# An antibody Fv against the cyanobacterial UPF0102 protein HCG48_11590

The surface covered on our target, UPF0102 protein HCG48_11590 from Cyanophyceae, has three parts: a hydrophobic helix face beside a strand, an acidic stretch with exposed backbone, and a loop rich in proline and threonine. Every structure and outcome here is a computed prediction, untested by experiment.

Target sequence: MSHPPPSGDFPAPRNADPGRAGEDLIARYLHAKGWQILHRRWRCRWGEIDVIALDPTGGTLPTPTLAFVEVKTRNRRSWDAGGLLALTPKKQAKLWKAAGLFLGQFPDFADYPCRFDLALVVREGTTLAIADYLPSAFEQ

Starting Fv: VH: QVQLVQSGAEVKKPGSSVKVSCKASGGTFINLGSHWVRQAPGQGLEWIGRIRLNFGVTNYNQKFKGRATITADKSTSTAYMELSSLRSEDTAVYYCARLVIEDNSFRFYWGQGTLVTVSS VL: QIQLTQSPSSLSASVGDRVTITCSASSSVSYIYWYQQKPGKAPKAWIYYTSYLQSGVPSRFSGSGSGTDYTLTISSLQPEDFATYYCQQYSYVPRTFGGGTKVEIK

Co-folded model of the target and the binder:
């Protein structure tokens, strides 16, 4: 498996929030794995999808798969508290509806298998690290 | 294996509409979409449109702008294609096809075809 | 829309021959599907994602290519391979097919 991407010391715009930096790190990580990054912070009436990417490998079949990625960035202490990693059923439903709107607006990707991934990023000061990447965090 | 069975042949007059059905049976699979394709006599294949019901997505070939309507009934595993304002050049065999993941394999199943003849 | 040009439009070959069919796209596409159609029958899925054989397709068939140029190859033609073969792009709407290549066994 490839190494984690370079450190999260990637400079952000002065007004960017910490969540944006985690999303940028994940986008670069996935790109370094050969994934095609299609969109970041794609917004619609059902909410926002943090990263939309095409995974060329698709799991057990060599079938490209469209991944809708939720990125959670927490400082080290918050990770130690636990219980904050799961997506609620309400958030899952909103992500499903947002994915549907994406497929309708971008029909060139509408026939791919779809999955919903969760990326976990830990902040320590100004440094970000990928704690885990959970493919298929919930079923479609 | 999945089987797709379409409704029977139809003879239609110009200006009317036709609705072709396509019922899926057999197998367990992940449905990636139901597609409609036609083939005029002695000619190649032409895509009409698709529906992916789980996400509420439909897409159409612009050539059929406003004339084609694709729907599906998940409870009966049946897809439908309606074509309105029929012309003689719409005479063709209309195929349904279903794109699926089955047994960890990508599969594109086709129905047997429905001949639609448009004549005055 | 993406135009797919198949070549040749038809060919005659003997049993045992190596046959190559090309599919050229007017703009780059991610992958090509191939279908086999016999007279009076519905098309059958044959090759997906450019190079993967559908279940039940004999190993004498192979697919390859990238960008704008794709091929289907039959390494040793058999009598049951007589058919018309269509390529299809699935990258852009509308989904488009090539014009077909009719393979006749001499």
């Amino acid at each position: 498996m490839s190494h984690p991407p370079p450190s999260g010391d990637f400079p952000a715009p002065r007004n960017a929030d910490p969540g944006r930096a985690g999303e940028d790190l994940i986008a670069r990580y996935l790109h370094a794995k050969g994934w095609q990054i299609l969109h970041r912070r794609w917004r619609c009436r059902w909410g926002e999808i943090d990263v939309i990417a095409l995974d060329p490998t698709g799991g057990t079949l060599p079938t490209p798969t469209l991944a809708f990625v939720e990125v959670k960035t927490r400082n080290r202490r918050s990770w130690d508290a636990g219980g904050l990693l799961a997506l609620t059923p309400k958030k899952q439903a909103k992500l499903w509806k947002a994915a549907g709107l994406f497929l309708g607006q971008f029909p060139d990707f509408a026939d791919y298998p779809c999955r919903f991934d969760l990326a976990l990023v830990v902040r320590e000061g100004t440094t970000l690290a990928i704690a885990d990447y959970l493919p298929s965090a919930f079923e479609q | 294996q999945v089987q797709l069975v379409q409704s029977g042949a139809e003879v239609k007059k110009p200006g009317s509409s036709v609705k072709v059905s396509c019922k899926a049976s057999g197998g367990t699979f992940i449905n990636l979409g139901s597609h409609w394709v036609r083939q005029a006599p002695g000619q190649g294949l032409e895509w009409i449109g698709r529906i992916r019901l789980n996400f509420g997505v439909t897409n159409y070939n612009q050539k059929f702008k406003g004339r084609a309507t694709i729907t599906a009934d998940k409870s009966t595993s049946t897809a439908y294609m309606e074509l309105s304002s029929l012309r003689s050049e719409d005479t063709a065999v209309y195929y349904c096809a279903r794109l699926v993941i089955e047994d960890n394999s990508f599969r594109f199943y086709w129905g047997q075809g429905t001949l639609v003849t448009v004549s005055s | 829309q993406i135009q797919l040009t198949q070549s040749p439009s038809s060919l005659s070959a003997s049993v045992g021959d190596r046959v190559t069919i090309t599919c050229s796209a007017s703009s780059s596409v991610s992958y090509i599907y191939w279908y086999q159609q016999k007279p009076g029958k519905a098309p059958k899925a044959w090759i997906y994602y450019t190079s993967y054989l559908q279940s039940g397709v004999p190993s004498r068939f192979s697919g390859s290519g990238s960008g704008t140029d794709y091929t289907l190859t039959i390494s040793s033609l058999q009598p049951e391979d007589f058919a018309t073969y269509y390529c299809q792009q699935y990258s852009y709407v509308p989904r488009t097919f090539g014009g077909g290549t009719k393979v006749e066994i001499k």

Binder residues are marked HC (heavy chain) or LC (light chain) and numbered sequentially along each chain, not by an antibody scheme. Unmarked residues belong to the target.

At the start, HC F55 and HC V57 cover the hydrophobic face around W96 and L103. In the acidic stretch, HC R50 and LC R95 form salt bridges with D111, while HC R52 hydrogen-bonds to the nearby backbone. LC Y49 rests against the loop at T63 and P64. Each design is made from, and compared with, the best so far, called the incumbent.

## 1. LC Y52R

Grafting LC Y52R onto the starting Fv improves its predicted grip on the target. The tyrosine, in CDR-L2, has no lasting contact, whereas arginine hydrogen-bonds to the backbone of P62. A long, flexible donor plausibly suits this loop, where proline offers a carbonyl but no polar side chain. Elsewhere, HC F106 settles against T63 and HC R50 loses its backbone bond to A110. The substitution is carried forward.

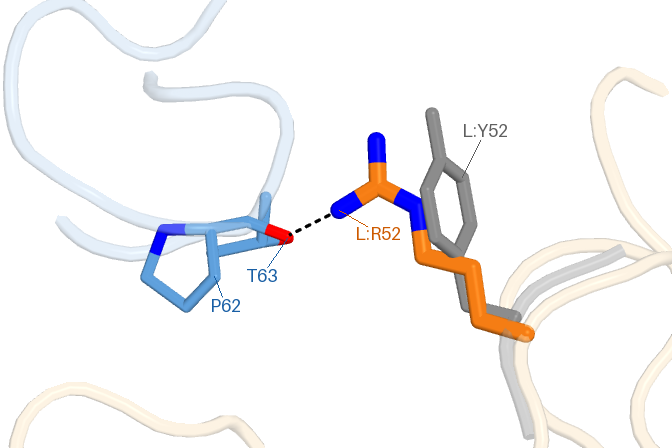
LC Y52R beside P62 and T63, with the old side chain gray, the new one orange and target residues blue. In every panel, a dashed line is a polar contact in that particular model; some don't hold up in repeat predictions, and the text doesn't count them.

## 2. HC R52L

Here HC R52L is examined, and predicted binding is essentially unaffected. This CDR-H2 arginine donates hydrogen bonds to the backbone of A110 and Y112; leucine merely leans on A110. HC L32 loses P113, and HC V57 loses G100 and L103. However, HC N31 takes over the backbone bonds and HC I30 meets P113, which may compensate. The incumbent stays.

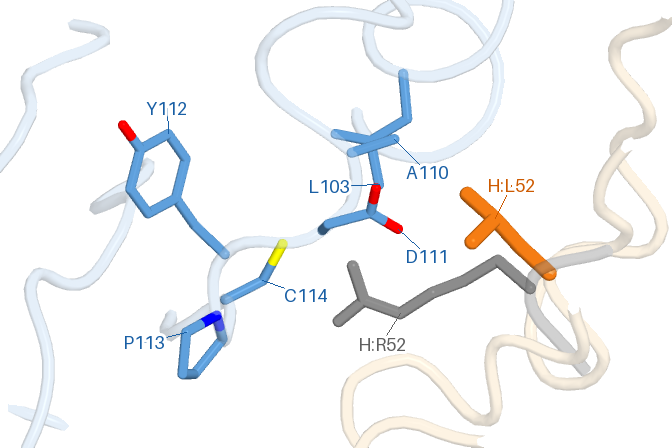
HC R52L with target residues including A110, Y112 and P113.

## 3. HC L32F/N54V/N59L

For HC L32F/N54V/N59L, predicted affinity is sharply down. In the incumbent, HC L32 lies against P113, HC N54 grazes W96 and HC N59 meets P107. The variant cannot be placed reliably on the target, so there are no new contacts to interpret. Phenylalanine might crowd P113, but no substitution can be blamed individually. All are discarded.

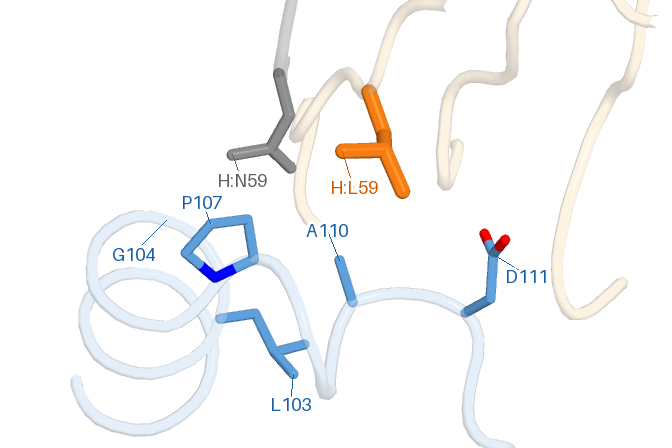
HC N59L with target residues including L103, G104 and P107.

## 4. HC L99F and LC R52Y/V93T

Adding HC L99F and LC R52Y/V93T to the incumbent greatly loosens its modelled grip. Beforehand, HC L99 in CDR-H3 brushes D111, LC R52 bonds to P62, and LC V93 contacts P107 while its backbone bonds to D108. No dependable binding geometry emerges afterward. Reversing design 1 probably costs something, though added bulk near D111 or a hydroxyl beside P107 could also contribute. None is kept.

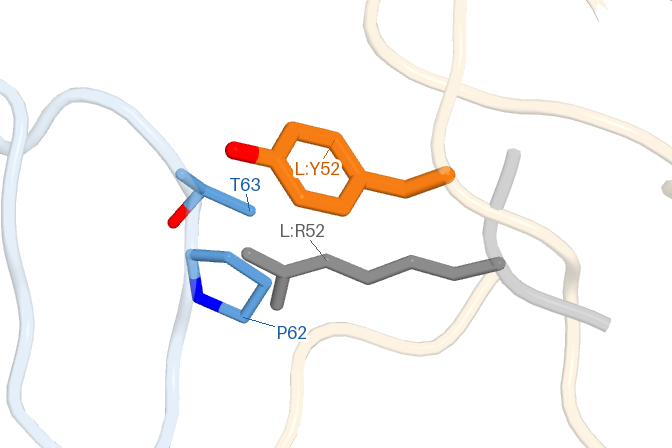
LC R52Y beside target P62 and T63.

## 5. LC Y90F

The next substitution is LC Y90F, and predicted binding is enhanced by it. Either ring at this CDR-L3 position sits against D111, so that contact does not need the hydroxyl. LC R95 gains a hydrogen bond to the D108 backbone, while LC Y49 loses one to T63. The benefit may come from neighbors fitting better around the acidic stretch. This design becomes the incumbent.

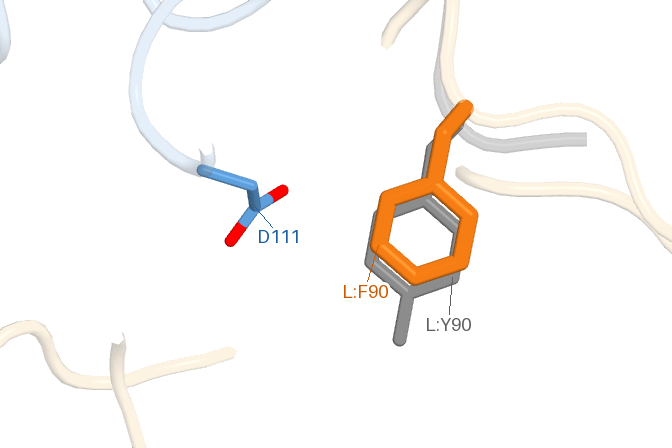
LC Y90F beside target D111.

## 6. HC N54E/E102I/R107H

With HC N54E/E102I/R107H, computed affinity is up. Where asparagine only skims W96, HC E54 lies against it, perhaps because its extra methylene reaches the indole. HC R50 also fits more closely against D111. HC positions 102 and 107, in CDR-H3, make no persistent contact before or after, so contacts cannot explain any part they play. The credit remains shared, and all three go forward.

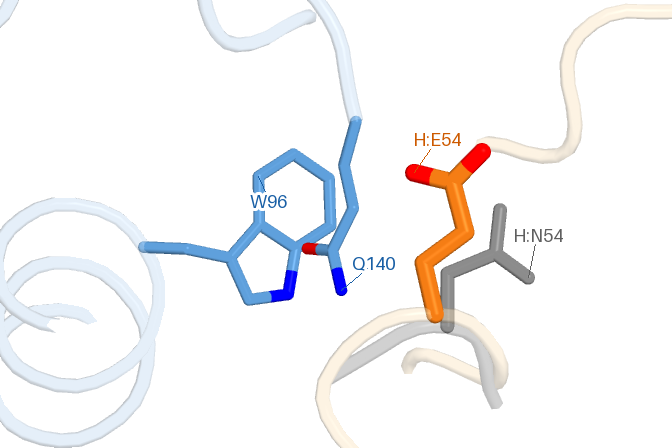
HC N54E with target W96 and Q140.

## 7. HC N31D/S105E and LC Y92S

Grafting on HC N31D/S105E and LC Y92S leaves the predicted grip about the same. HC position 31 remains without steady contact and HC position 105 still only brushes P62, so neither new carboxylate finds a clear partner. LC S92 gives up most of the tyrosine's contact with D108. HC V57 gains G104, while HC R50 loses its close fit against D111. The incumbent is retained.

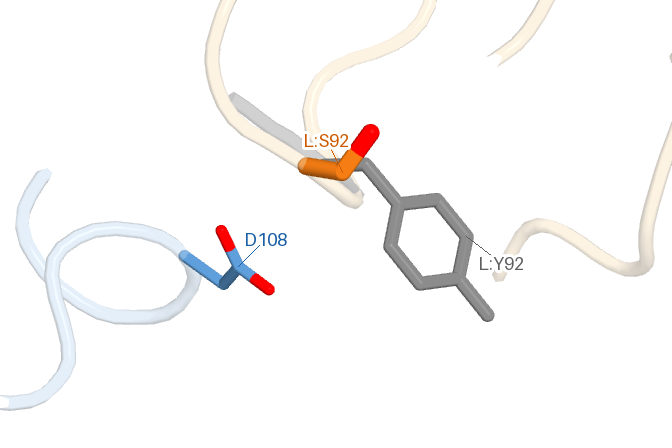
LC Y92S beside target D108.

## 8. HC L32Q/R50K and LC Y31F

Here we examine HC L32Q/R50K with LC Y31F, and predicted binding is greatly diminished. HC Q32 lacks the leucine's contact with P113. HC K50 keeps the D111 salt bridge, but no longer nestles against A110 and D111, and its backbone bond moves from P107 to A110. LC F31, lacking a hydroxyl, loses the hydrogen bond to Y112 and most of the contact. LC R95 also loses its D108 backbone bond.

Substitutions that look conservative can thus remove specific interactions, although we cannot tell which loss matters most. The set is dropped.

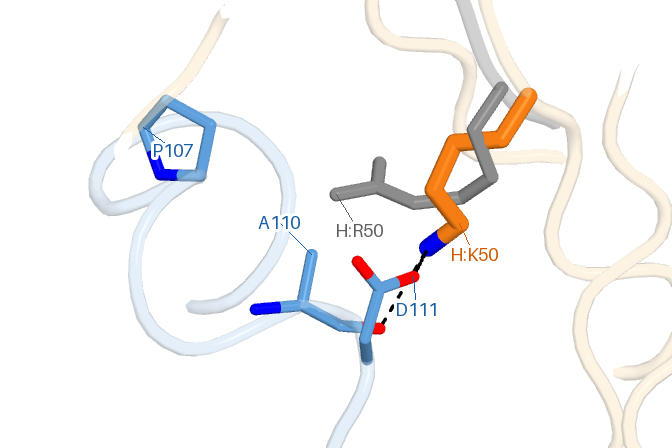
HC R50K with target P107, A110 and D111.

## 9. LC I32L

For LC I32L, expected affinity is flat. Neither isomer makes lasting contact with the target from this CDR-L1 position, and their similar size and hydrophobicity probably leave the loop undisturbed. The incumbent keeps isoleucine.

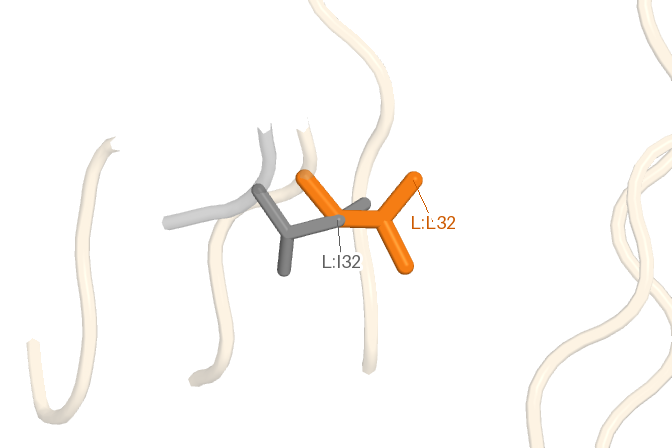
LC I32L, with no target residue close enough to draw.

## 10. LC Y92S

Introducing LC Y92S alone leaves the incumbent's modelled grip essentially unchanged. Tyrosine rests against D108, whereas serine scarcely reaches it, and HC R50 loses its bond to the P107 backbone. As in design 7, this CDR-L3 ring appears dispensable despite touching the target. The substitution is not adopted here.

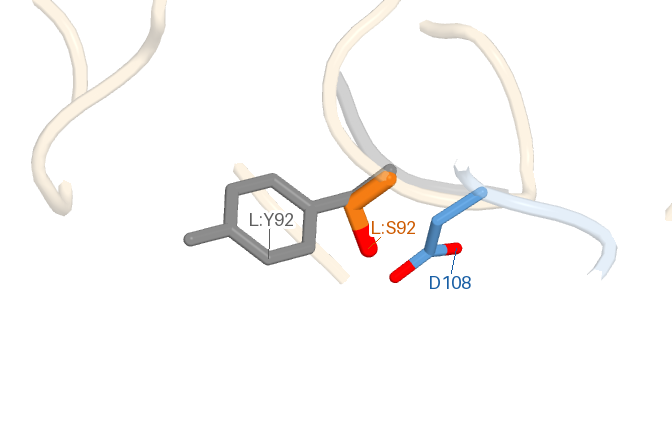
LC Y92S next to target D108.

## 11. HC H35W/R52W and LC F90Y

Now consider HC H35W/R52W with LC F90Y: predicted binding is severely diminished. In the incumbent, HC H35 hydrogen-bonds to D111, HC R52 bonds to the backbone of A110 and Y112, and LC F90 adjoins D111. The variant has no trustworthy placement. Bulky tryptophans may crowd this polar cluster, and design 5 is also reversed, but these effects cannot be separated. The incumbent stands.

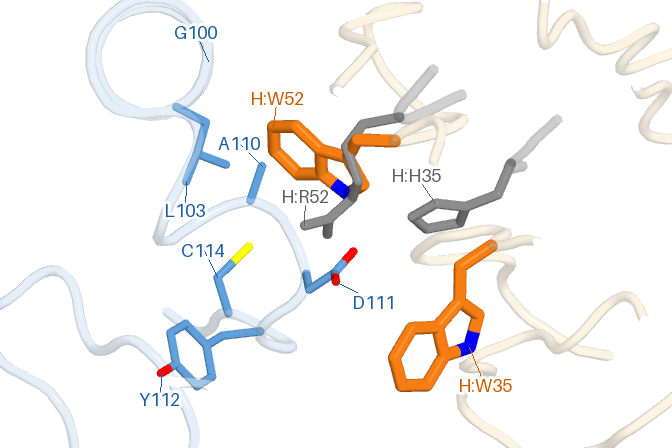
HC H35W/R52W with target residues including A110, D111 and Y112.

## 12. HC L32I/N59P and LC R52H

With HC L32I/N59P and LC R52H, computed affinity is about level. HC I32 keeps P113 and adds D111, but HC P59 loses P107, and the shorter LC H52 loses the bond to P62. HC R50 shifts its backbone bond from P107 to A110 and sits less snugly against A110 and D111. Meanwhile, HC F55 reaches F116 and LC S30 bonds to D108. Gains and losses may cancel, and nothing is carried forward.

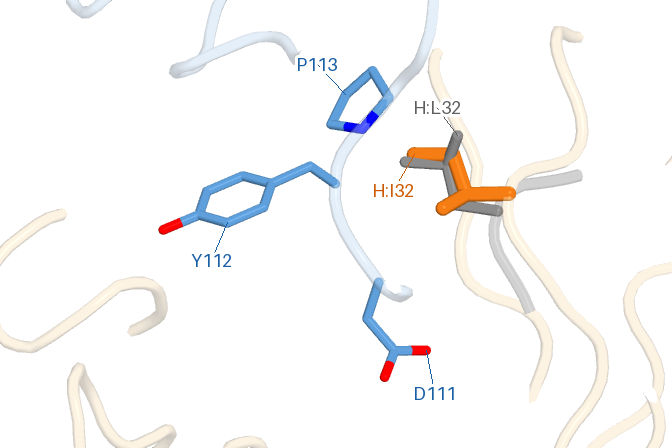
HC L32I with target D111, Y112 and P113.

## 13. HC S34D/F106H and LC Y92S

Grafting HC S34D/F106H and LC Y92S onto the incumbent improves its predicted grip. HC position 34 has no steady contact as either serine or aspartate. HC H106 lies against T63 as phenylalanine does, and LC S92 again withdraws from most contact with D108. HC V57 trades G100 for G104, and HC R50 loses its close fit against A110 and D111.

These contacts do not readily explain the gain. Since LC Y92S alone is neutral in design 10, the HC substitutions are likelier contributors, and a polar ring may suit the threonine. All three are kept.

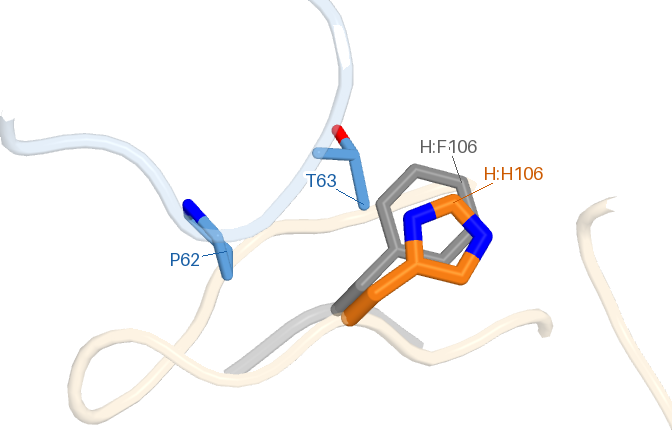
HC F106H beside target P62 and T63.

## 14. LC S91N

Here LC S91N is examined, and predicted binding is largely unaffected. Both serine and asparagine only graze D108 from CDR-L3, so the larger amide apparently finds nothing new to engage. The incumbent keeps serine.

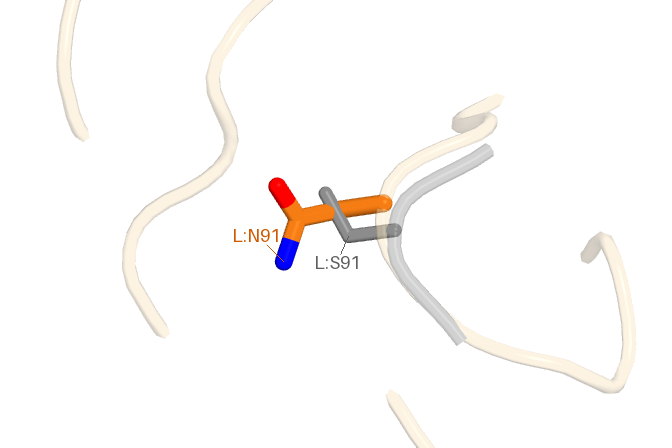
LC S91N, with no target residue near enough to draw.

## What this target wants from a binder

The best overall is design 13, which carries HC S34D/N54E/E102I/F106H/R107H and LC Y52R/Y90F/Y92S. It is predicted to bind far better than the starting Fv, and its interface is modelled with confidence.

Final Fv: VH: QVQLVQSGAEVKKPGSSVKVSCKASGGTFINLGDHWVRQAPGQGLEWIGRIRLEFGVTNYNQKFKGRATITADKSTSTAYMELSSLRSEDTAVYYCARLVIIDNSHHFYWGQGTLVTVSS VL: QIQLTQSPSSLSASVGDRVTITCSASSSVSYIYWYQQKPGKAPKAWIYYTSRLQSGVPSRFSGSGSGTDYTLTISSLQPEDFATYYCQQFSSVPRTFGGGTKVEIK

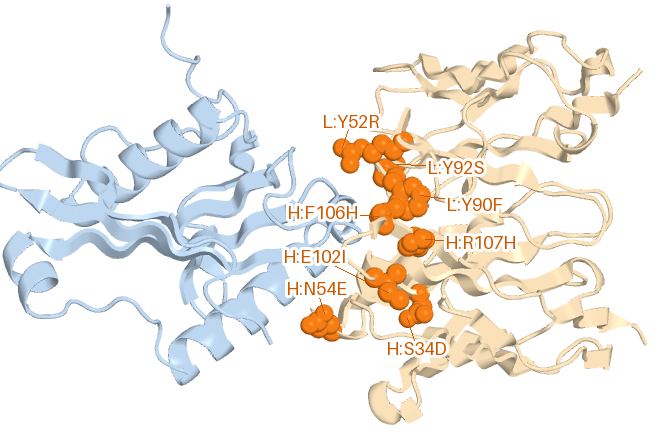
The final complex, with the target pale blue, the binder pale orange and side chains that differ from the start as orange spheres.

At the acidic stretch, the predictions favor positive charge and hydrogen-bond donors. HC R50 and LC R95 pair with D111 and bond to nearby backbone, while HC H35 bonds to D111. Beside them, LC position 90 does better as phenylalanine than tyrosine. HC R52 also bonds to backbone, though leucine is tolerated there. Around this center, aliphatic HC L32 and HC I101 meet P113, LC V93 meets P107, and aromatic LC Y31 meets Y112.

On the hydrophobic face, the favored designs keep the ring of HC F55 among W96, L103, C114 and F116, flanked by HC V57 and HC E54. The first two of these binder positions are never varied, so their importance is inferred from contacts. At the loop, the predictions favor a long donor, LC R52, reaching the P62 backbone, with the rings of HC H106, LC Y48 and LC Y49 along T63 and P64.

The predictions argue against combinations that add bulky aromatics near D111 and P113, or that strip away contacts from A110 through P113. Each large loss involves several substitutions, so these cautions apply to the region more securely than to any single residue.